Tlp is a small, acid-soluble spore protein from Bacillaceae. The site addressed here by an antibody Fv was largely helical, mixing hydrophobic patches with charged side chains, many of them acidic.

Target sequence: MDQRVNPDNRADNATHLAQHIRNTEENMQQSMETMRNTESPTIKAQIQEKNARREEAIEGMRHELADEQNQ

Starting antibody: VH: QVQLVQSGAEVKKPGASVKVSCKASGYYFTFHPLHWVRQAPGQGLEWIGYIMPISGKPYYNQKFKNRVTMTRDTSTSTAYMELSRLRSEDTAVYYCARQLRDVEIIAYGMDIWGQGTTLTVSS VL: DIQMTQSPSSLSASVGDRVTITCKASQSLLNILNNYLNWYQQKPGKAPKLLIYAASYLASGVPSRFSGSGSGTDFTLTISPVQAEDFATYYCQQSYRRPYTFGAGTKLELK

Backbone model:
Amino acid sequence: MDQRVNPDNRADNATHLAQHIRNTEENMQQSMETMRNTESPTIKAQIQEKNARREEAIEGMRHELADEQNQ
Amino acid sequence: QVQLVQSGAEVKKPGASVKVSCKASGYYFTFHPLHWVRQAPGQGLEWIGYIMPISGKPYYNQKFKNRVTMTRDTSTSTAYMELSRLRSEDTAVYYCARQLRDVEIIAYGMDIWGQGTTLTVSS
Amino acid sequence: DIQMTQSPSSLSASVGDRVTITCKASQSLLNILNNYLNWYQQKPGKAPKLLIYAASYLASGVPSRFSGSGSGTDFTLTISPVQAEDFATYYCQQSYRRPYTFGAGTKLELK
């Protein structure tokens, strides 16, 4: 039977950040596989541009997560 | 096969600048952030910063802010670190190092290192 | 900044011994994803070599006689059994929050 807990708002924020980081990393990994299997320079460039934004987003979220978890 | 090869030793006077290169081979350069770490003679390791290879965005140790510039050229798979307004205390071996990628976990260790570039700053 | 304290600063061992090296962080390196603690080996005149990442994960090509343990602020590198090629300096390093910082090192010497 489910036991419901009222999680701390801070724990909820950290869980959401961690899930965002995992999802973004998985999307990057999948895009890197697509890039390896794609011959088109245009598609490779598009994937690289998306991955640059993902790379920076992951970096920001990791440091935000550190701030959330230290409290 | 995977390697980072750095530019050669440098001798500089105080007040000058140095630019060290780090050429990557045997892996996809844009998949891995690249770090710079230095080691003064007889001392431990000191982190200088890293550069995100796709965007080119650097993150610096504040100790070196305003004196360090990190860049890269994705077409040659080469990263660069420039240190300006050199002091005798900047005498050290400078390493570039690749951030590892683990397919199952998010981790930030430095798994491949260049051979080091010796910088001597003498008055 | 996160300060990393290693102990001991040096130790002597014989081939075949079990050696432990400790590392203490001034704040927790643990989040919901991992412990952001790495261990490196360095021999004179050579670049550091990654041994352990995320506190306990063995880096590629590193022998299983190296192991890492601990969580939060207290971490241990264990070498068992020590081999002749293991005499070197060992550094811990946190990658939790910028600036990333290293311990001062532990020199392992042949007894």

Every structure, and every verdict on binding, came from computation rather than measurement. Residues are numbered sequentially along each chain, and each variant was compared with the baseline, the best design up to that point.

## Variant 1

The light-chain R97L and R98S variant was predicted to bind more weakly than the baseline. The arginines had formed salt bridges with target Asp67 and Glu59, respectively, which neither neutral replacement could supply. No reliable pose emerged, so lost charge pairing was only an inferred cause.

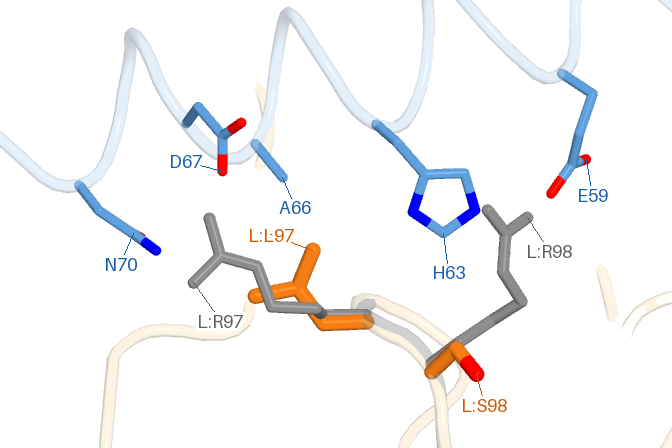
Light-chain R97L and R98S on the baseline pose, with old side chains gray, new ones orange, and target residues, including Glu59 and Asp67, blue. Here and below, any dashes link polar atoms that lie close in one sampled model; the text follows the consensus of the predictions, so the two can differ.

## Variant 2

Heavy-chain F31Y and I54Q with light-chain R98N made the antibody a poorer predicted binder, of uncertain placement. Heavy-chain Phe31 had rested against target Met32, Met35 and Arg36, and heavy-chain Ile54 around target Ala52. Added polarity there, or losing the bridge to target Glu59, may have hurt.

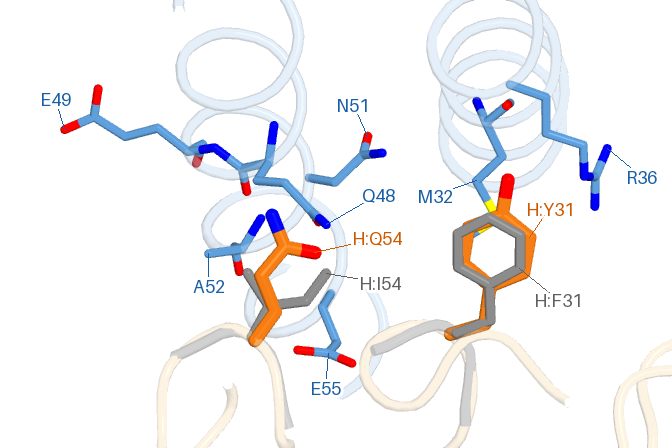
Heavy-chain I54Q and F31Y on the baseline pose, near target Met32 and Ala52.

## Variant 3

Given heavy-chain Y28W and P53I plus light-chain I32N, the antibody was expected to bind worse. Light-chain Ile32 had covered target Thr15, Ala18 and Leu65, a largely nonpolar patch that probably suited asparagine less, although the new contacts could not be established.

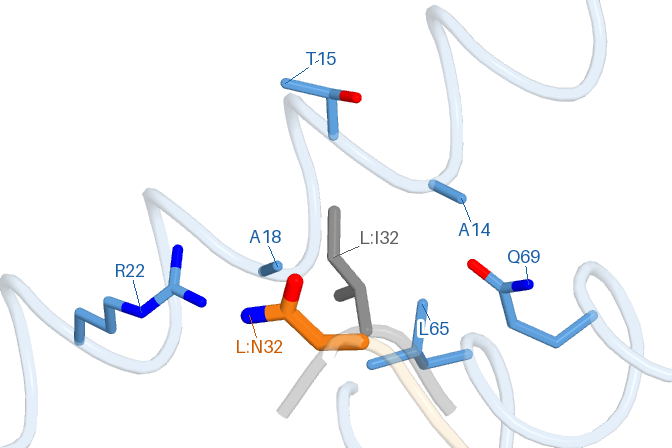
Light-chain I32N on the baseline pose, near target Thr15, Ala18 and Leu65.

## Variant 4

Modelling suggested that heavy-chain S55F and Y108W with light-chain N31V and Y96W lowered affinity. Heavy-chain Ser55 had hydrogen-bonded to target Glu56, and light-chain Tyr96 to target Ala66 and Asn70. Trading hydroxyls for bulk may have spoiled the fit, but the pose was unresolved.

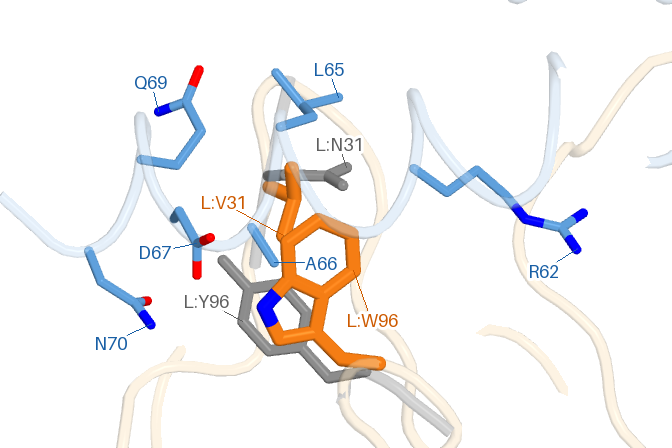
Light-chain Y96W and N31V on the baseline pose, near target Leu65, Ala66 and Asn70.

## Variant 5

Carrying light-chain S95D and Y96M, the antibody far outperformed the baseline in predicted binding. Light-chain Asp95 made a backbone hydrogen bond with target Arg62, where serine had lacked a steady contact. Light-chain Met96 stayed against target Ala66 without tyrosine's hydrogen bonds. Heavy-chain Ile54 also gained a backbone bond to target Glu55, suggesting a broader adjustment of the interface. Both substitutions were carried forward.

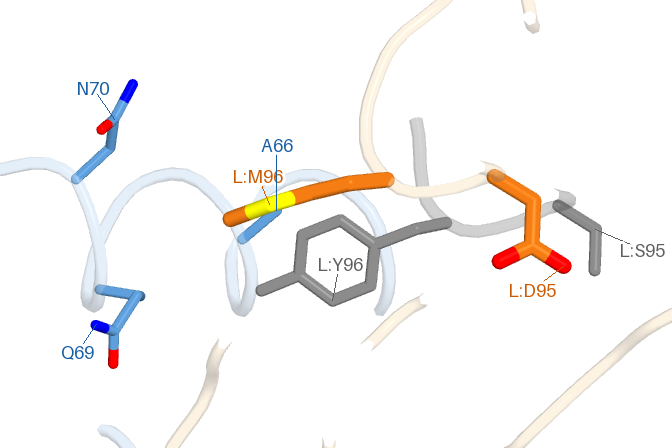
Light-chain Y96M and S95D, with target Ala66, Gln69 and Asn70.

## Variant 6

For heavy-chain F31D and I54A with light-chain A59Q and D95S, predicted binding was sharply down. Alanine could hardly span the surface heavy-chain Ile54 had covered, including target Met28, Met32 and Ala52, and the light-chain reversion risked the new bond to target Arg62. Without a dependable pose, both explanations remained tentative.

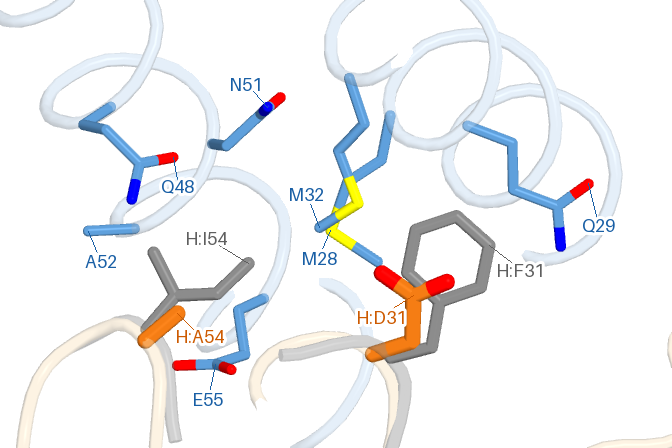
Heavy-chain I54A and F31D on the baseline pose, near target Met28, Met32 and Ala52.

## Variant 7

The variant with heavy-chain P53A and I54E and light-chain L30S and Y36F was predicted to bind more strongly. Heavy-chain Glu54 kept the backbone bond to target Glu55 and reached target Gln48, but left the target methionines, where heavy-chain Tyr28 and Phe31 gained contacts. The other new residues made little or no contact, so the source of the gain was unclear. All four entered the baseline.

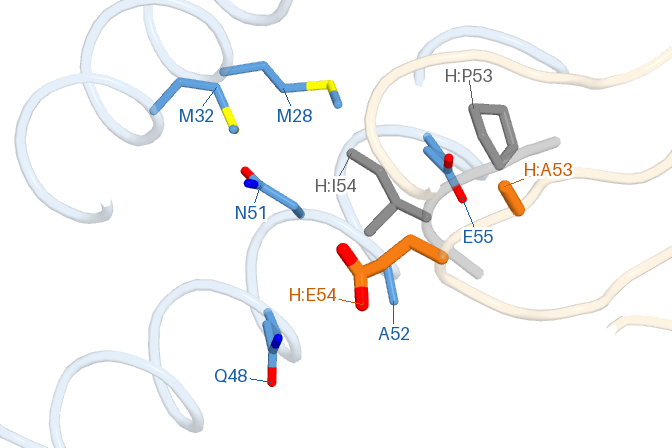
Heavy-chain I54E and P53A, with target Gln48, Ala52 and Glu55.

## Variant 8

Relative to the baseline, heavy-chain I106G and light-chain L33F made a far poorer predicted binder, with no trustworthy pose. Both original side chains had lain against target Ile21 and Arg22. Glycine plausibly left a gap, while phenylalanine may have crowded the same patch.

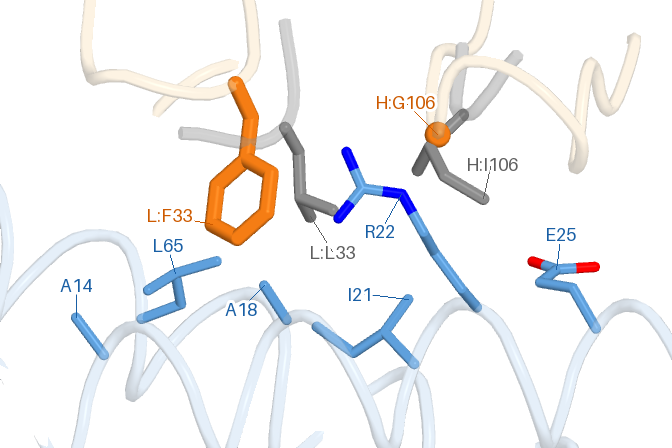
Light-chain L33F and heavy-chain I106G on the baseline pose, near target Ile21 and Arg22.

## Variant 9

With heavy-chain F31W, Y50Q and K57H plus light-chain R98N, the antibody was expected to bind much worse. Heavy-chain Lys57 had paired with target Glu56, while heavy-chain Tyr50 and light-chain Arg98 had held target Glu59. The new arrangement was uncertain, but withdrawing positive charge from this acidic stretch was a likely cost.

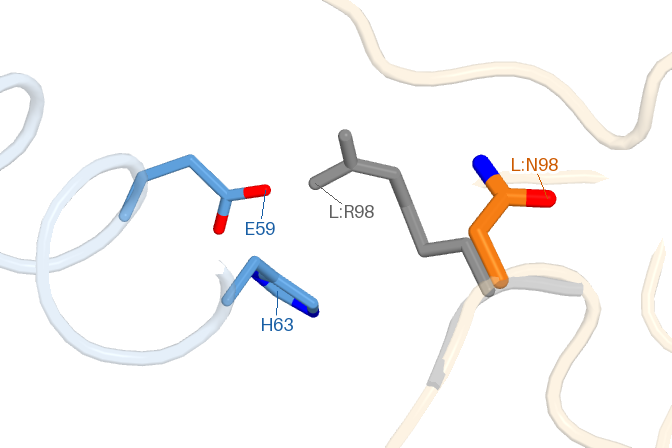
Light-chain R98N on the baseline pose, near target Glu59 and His63.

## Variant 10

The model suggested that heavy-chain Y50N and M52N with light-chain D95Q and R98N left affinity far lower. The replaced tyrosine, methionine and arginine had all converged on target Glu59. Short, neutral asparagines probably could not enclose it as well, though their placement was unreliable.

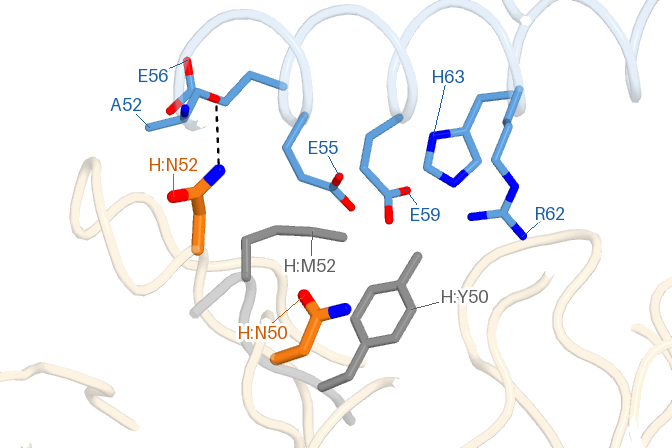
Heavy-chain M52N and Y50N, with target Glu55 and Glu59.

## Variant 11

Bearing heavy-chain A53Y, R101Y, I106W and Y108Q, the antibody fell far short of the baseline in computed binding. Heavy-chain Arg101 had formed a salt bridge with target Glu25, which heavy-chain Ile106 also touched. Lost charge and added bulk there were plausible causes, with no firm pose to confirm them.

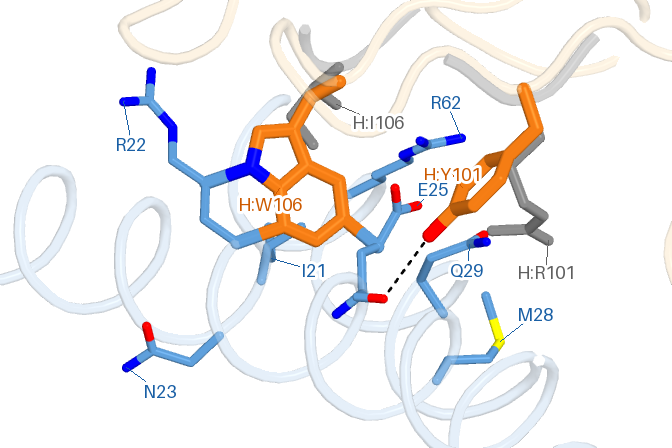
Heavy-chain I106W and R101Y, with target Ile21, Arg22 and Glu25.

## Variant 12

The prediction for heavy-chain F31D, A53P and E54I was that binding went up. Heavy-chain Asp31 kept contact with target Met32 and formed a salt bridge with target Arg36. The restored heavy-chain Ile54 lay against target Glu55 again, and heavy-chain Thr30 and Ser55 gained hydrogen bonds to target Gln48 and Glu55, respectively. All three substitutions were kept. F31D had also appeared in variant 6, a reminder that a group's result need not apply to each member.

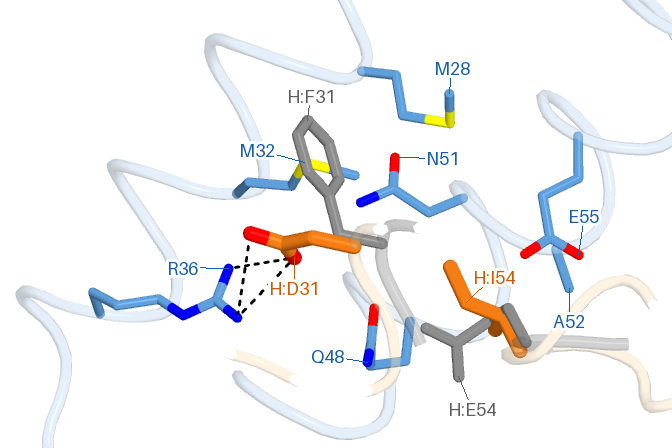
Heavy-chain E54I and F31D, with target Met32, Arg36 and Glu55.

## Variant 13

The variant combining heavy-chain Y28S and T30R with light-chain S28N was predicted to bind far more weakly. Heavy-chain Ser28 lost tyrosine's contact with target Arg36, and heavy-chain Arg30 merely grazed target Gln48, where threonine had made a hydrogen bond. Light-chain Asn28 only brushed target Gln69, apparently offering little compensation.

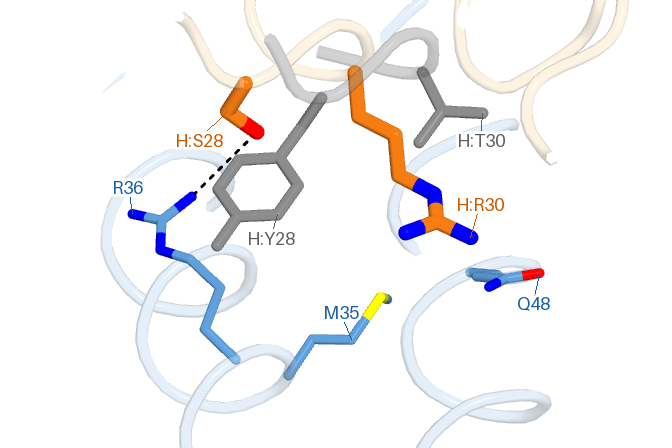
Heavy-chain T30R and Y28S, with target Met35, Arg36 and Gln48.

## Variant 14

Heavy-chain D31L and R101Y with light-chain I32Y made a much poorer predicted binder. The heavy-chain substitutions removed the charged partners of target Arg36 and Glu25, and light-chain Tyr32 may have been too large beside target Thr15 and Leu65. The resulting contacts were undetermined.

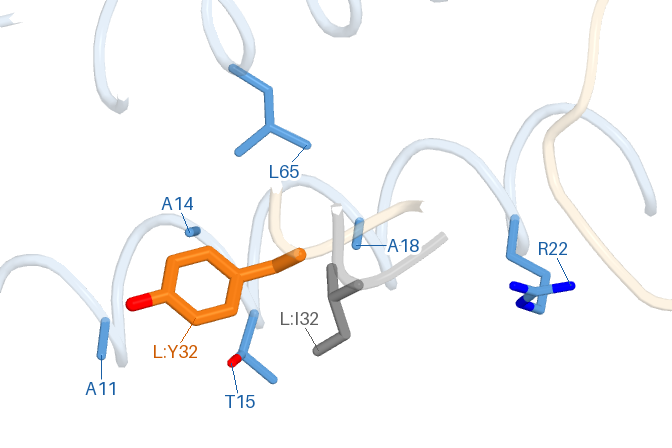
Light-chain I32Y, with target Thr15, Arg22 and Leu65.

## Variant 15

Given light-chain S30L and M96Y, the antibody was expected to bind about as well as before. Light-chain Leu30 lost serine's backbone hydrogen bond to target Gln69, while light-chain Tyr96 regained a bond to the backbone of target Ala66. These changes may have offset each other, or both mattered little. The baseline was retained.

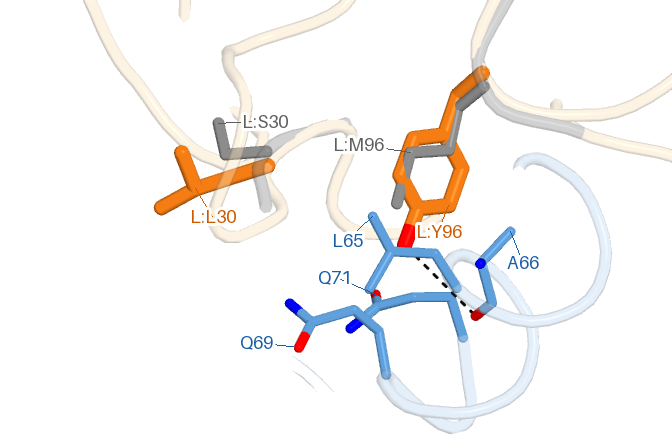
Light-chain M96Y and S30L, with target Ala66 and Gln69.

## What the predictions favored

The best design was variant 12, predicted to bind far better than the start, with moderate confidence in its modelled interface. Its net substitutions were heavy-chain F31D and light-chain L30S, Y36F, S95D and Y96M.

Final antibody: VH: QVQLVQSGAEVKKPGASVKVSCKASGYYFTDHPLHWVRQAPGQGLEWIGYIMPISGKPYYNQKFKNRVTMTRDTSTSTAYMELSRLRSEDTAVYYCARQLRDVEIIAYGMDIWGQGTTLTVSS VL: DIQMTQSPSSLSASVGDRVTITCKASQSLSNILNNFLNWYQQKPGKAPKLLIYAASYLASGVPSRFSGSGSGTDFTLTISPVQAEDFATYYCQQDMRRPYTFGAGTKLELK

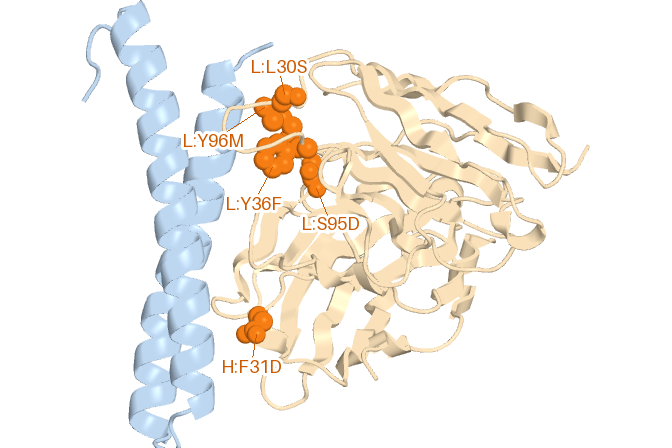
The final complex, with the target pale blue, the antibody pale orange and side chains differing from the start as orange spheres.

Because substitutions always came in groups, preferences at single positions remained inferences. The predictions favored complementary charges: heavy-chain Arg101 and Lys57 facing target Glu25 and Glu56, light-chain Arg97 and Arg98 facing target Asp67 and Glu59, and heavy-chain Asp31 facing target Arg36. Heavy-chain Tyr50 and Met52 helped enclose target Glu59, while heavy-chain Tyr28 and Thr30 offered a ring to target Arg36 and a hydrogen bond to target Gln48.

They also favored medium-sized aliphatic side chains at light-chain 32 and 33 and heavy-chain 106, over the patch around target Ile21 and Leu65, and aspartate at light-chain 95 beside target Arg62. Heavy-chain 54 accommodated isoleucine or glutamate, and light-chain 96 methionine or tyrosine. The combinations to avoid were those that neutralized salt bridges, cut packing side chains short, or put bulky aromatics on the aliphatic patch.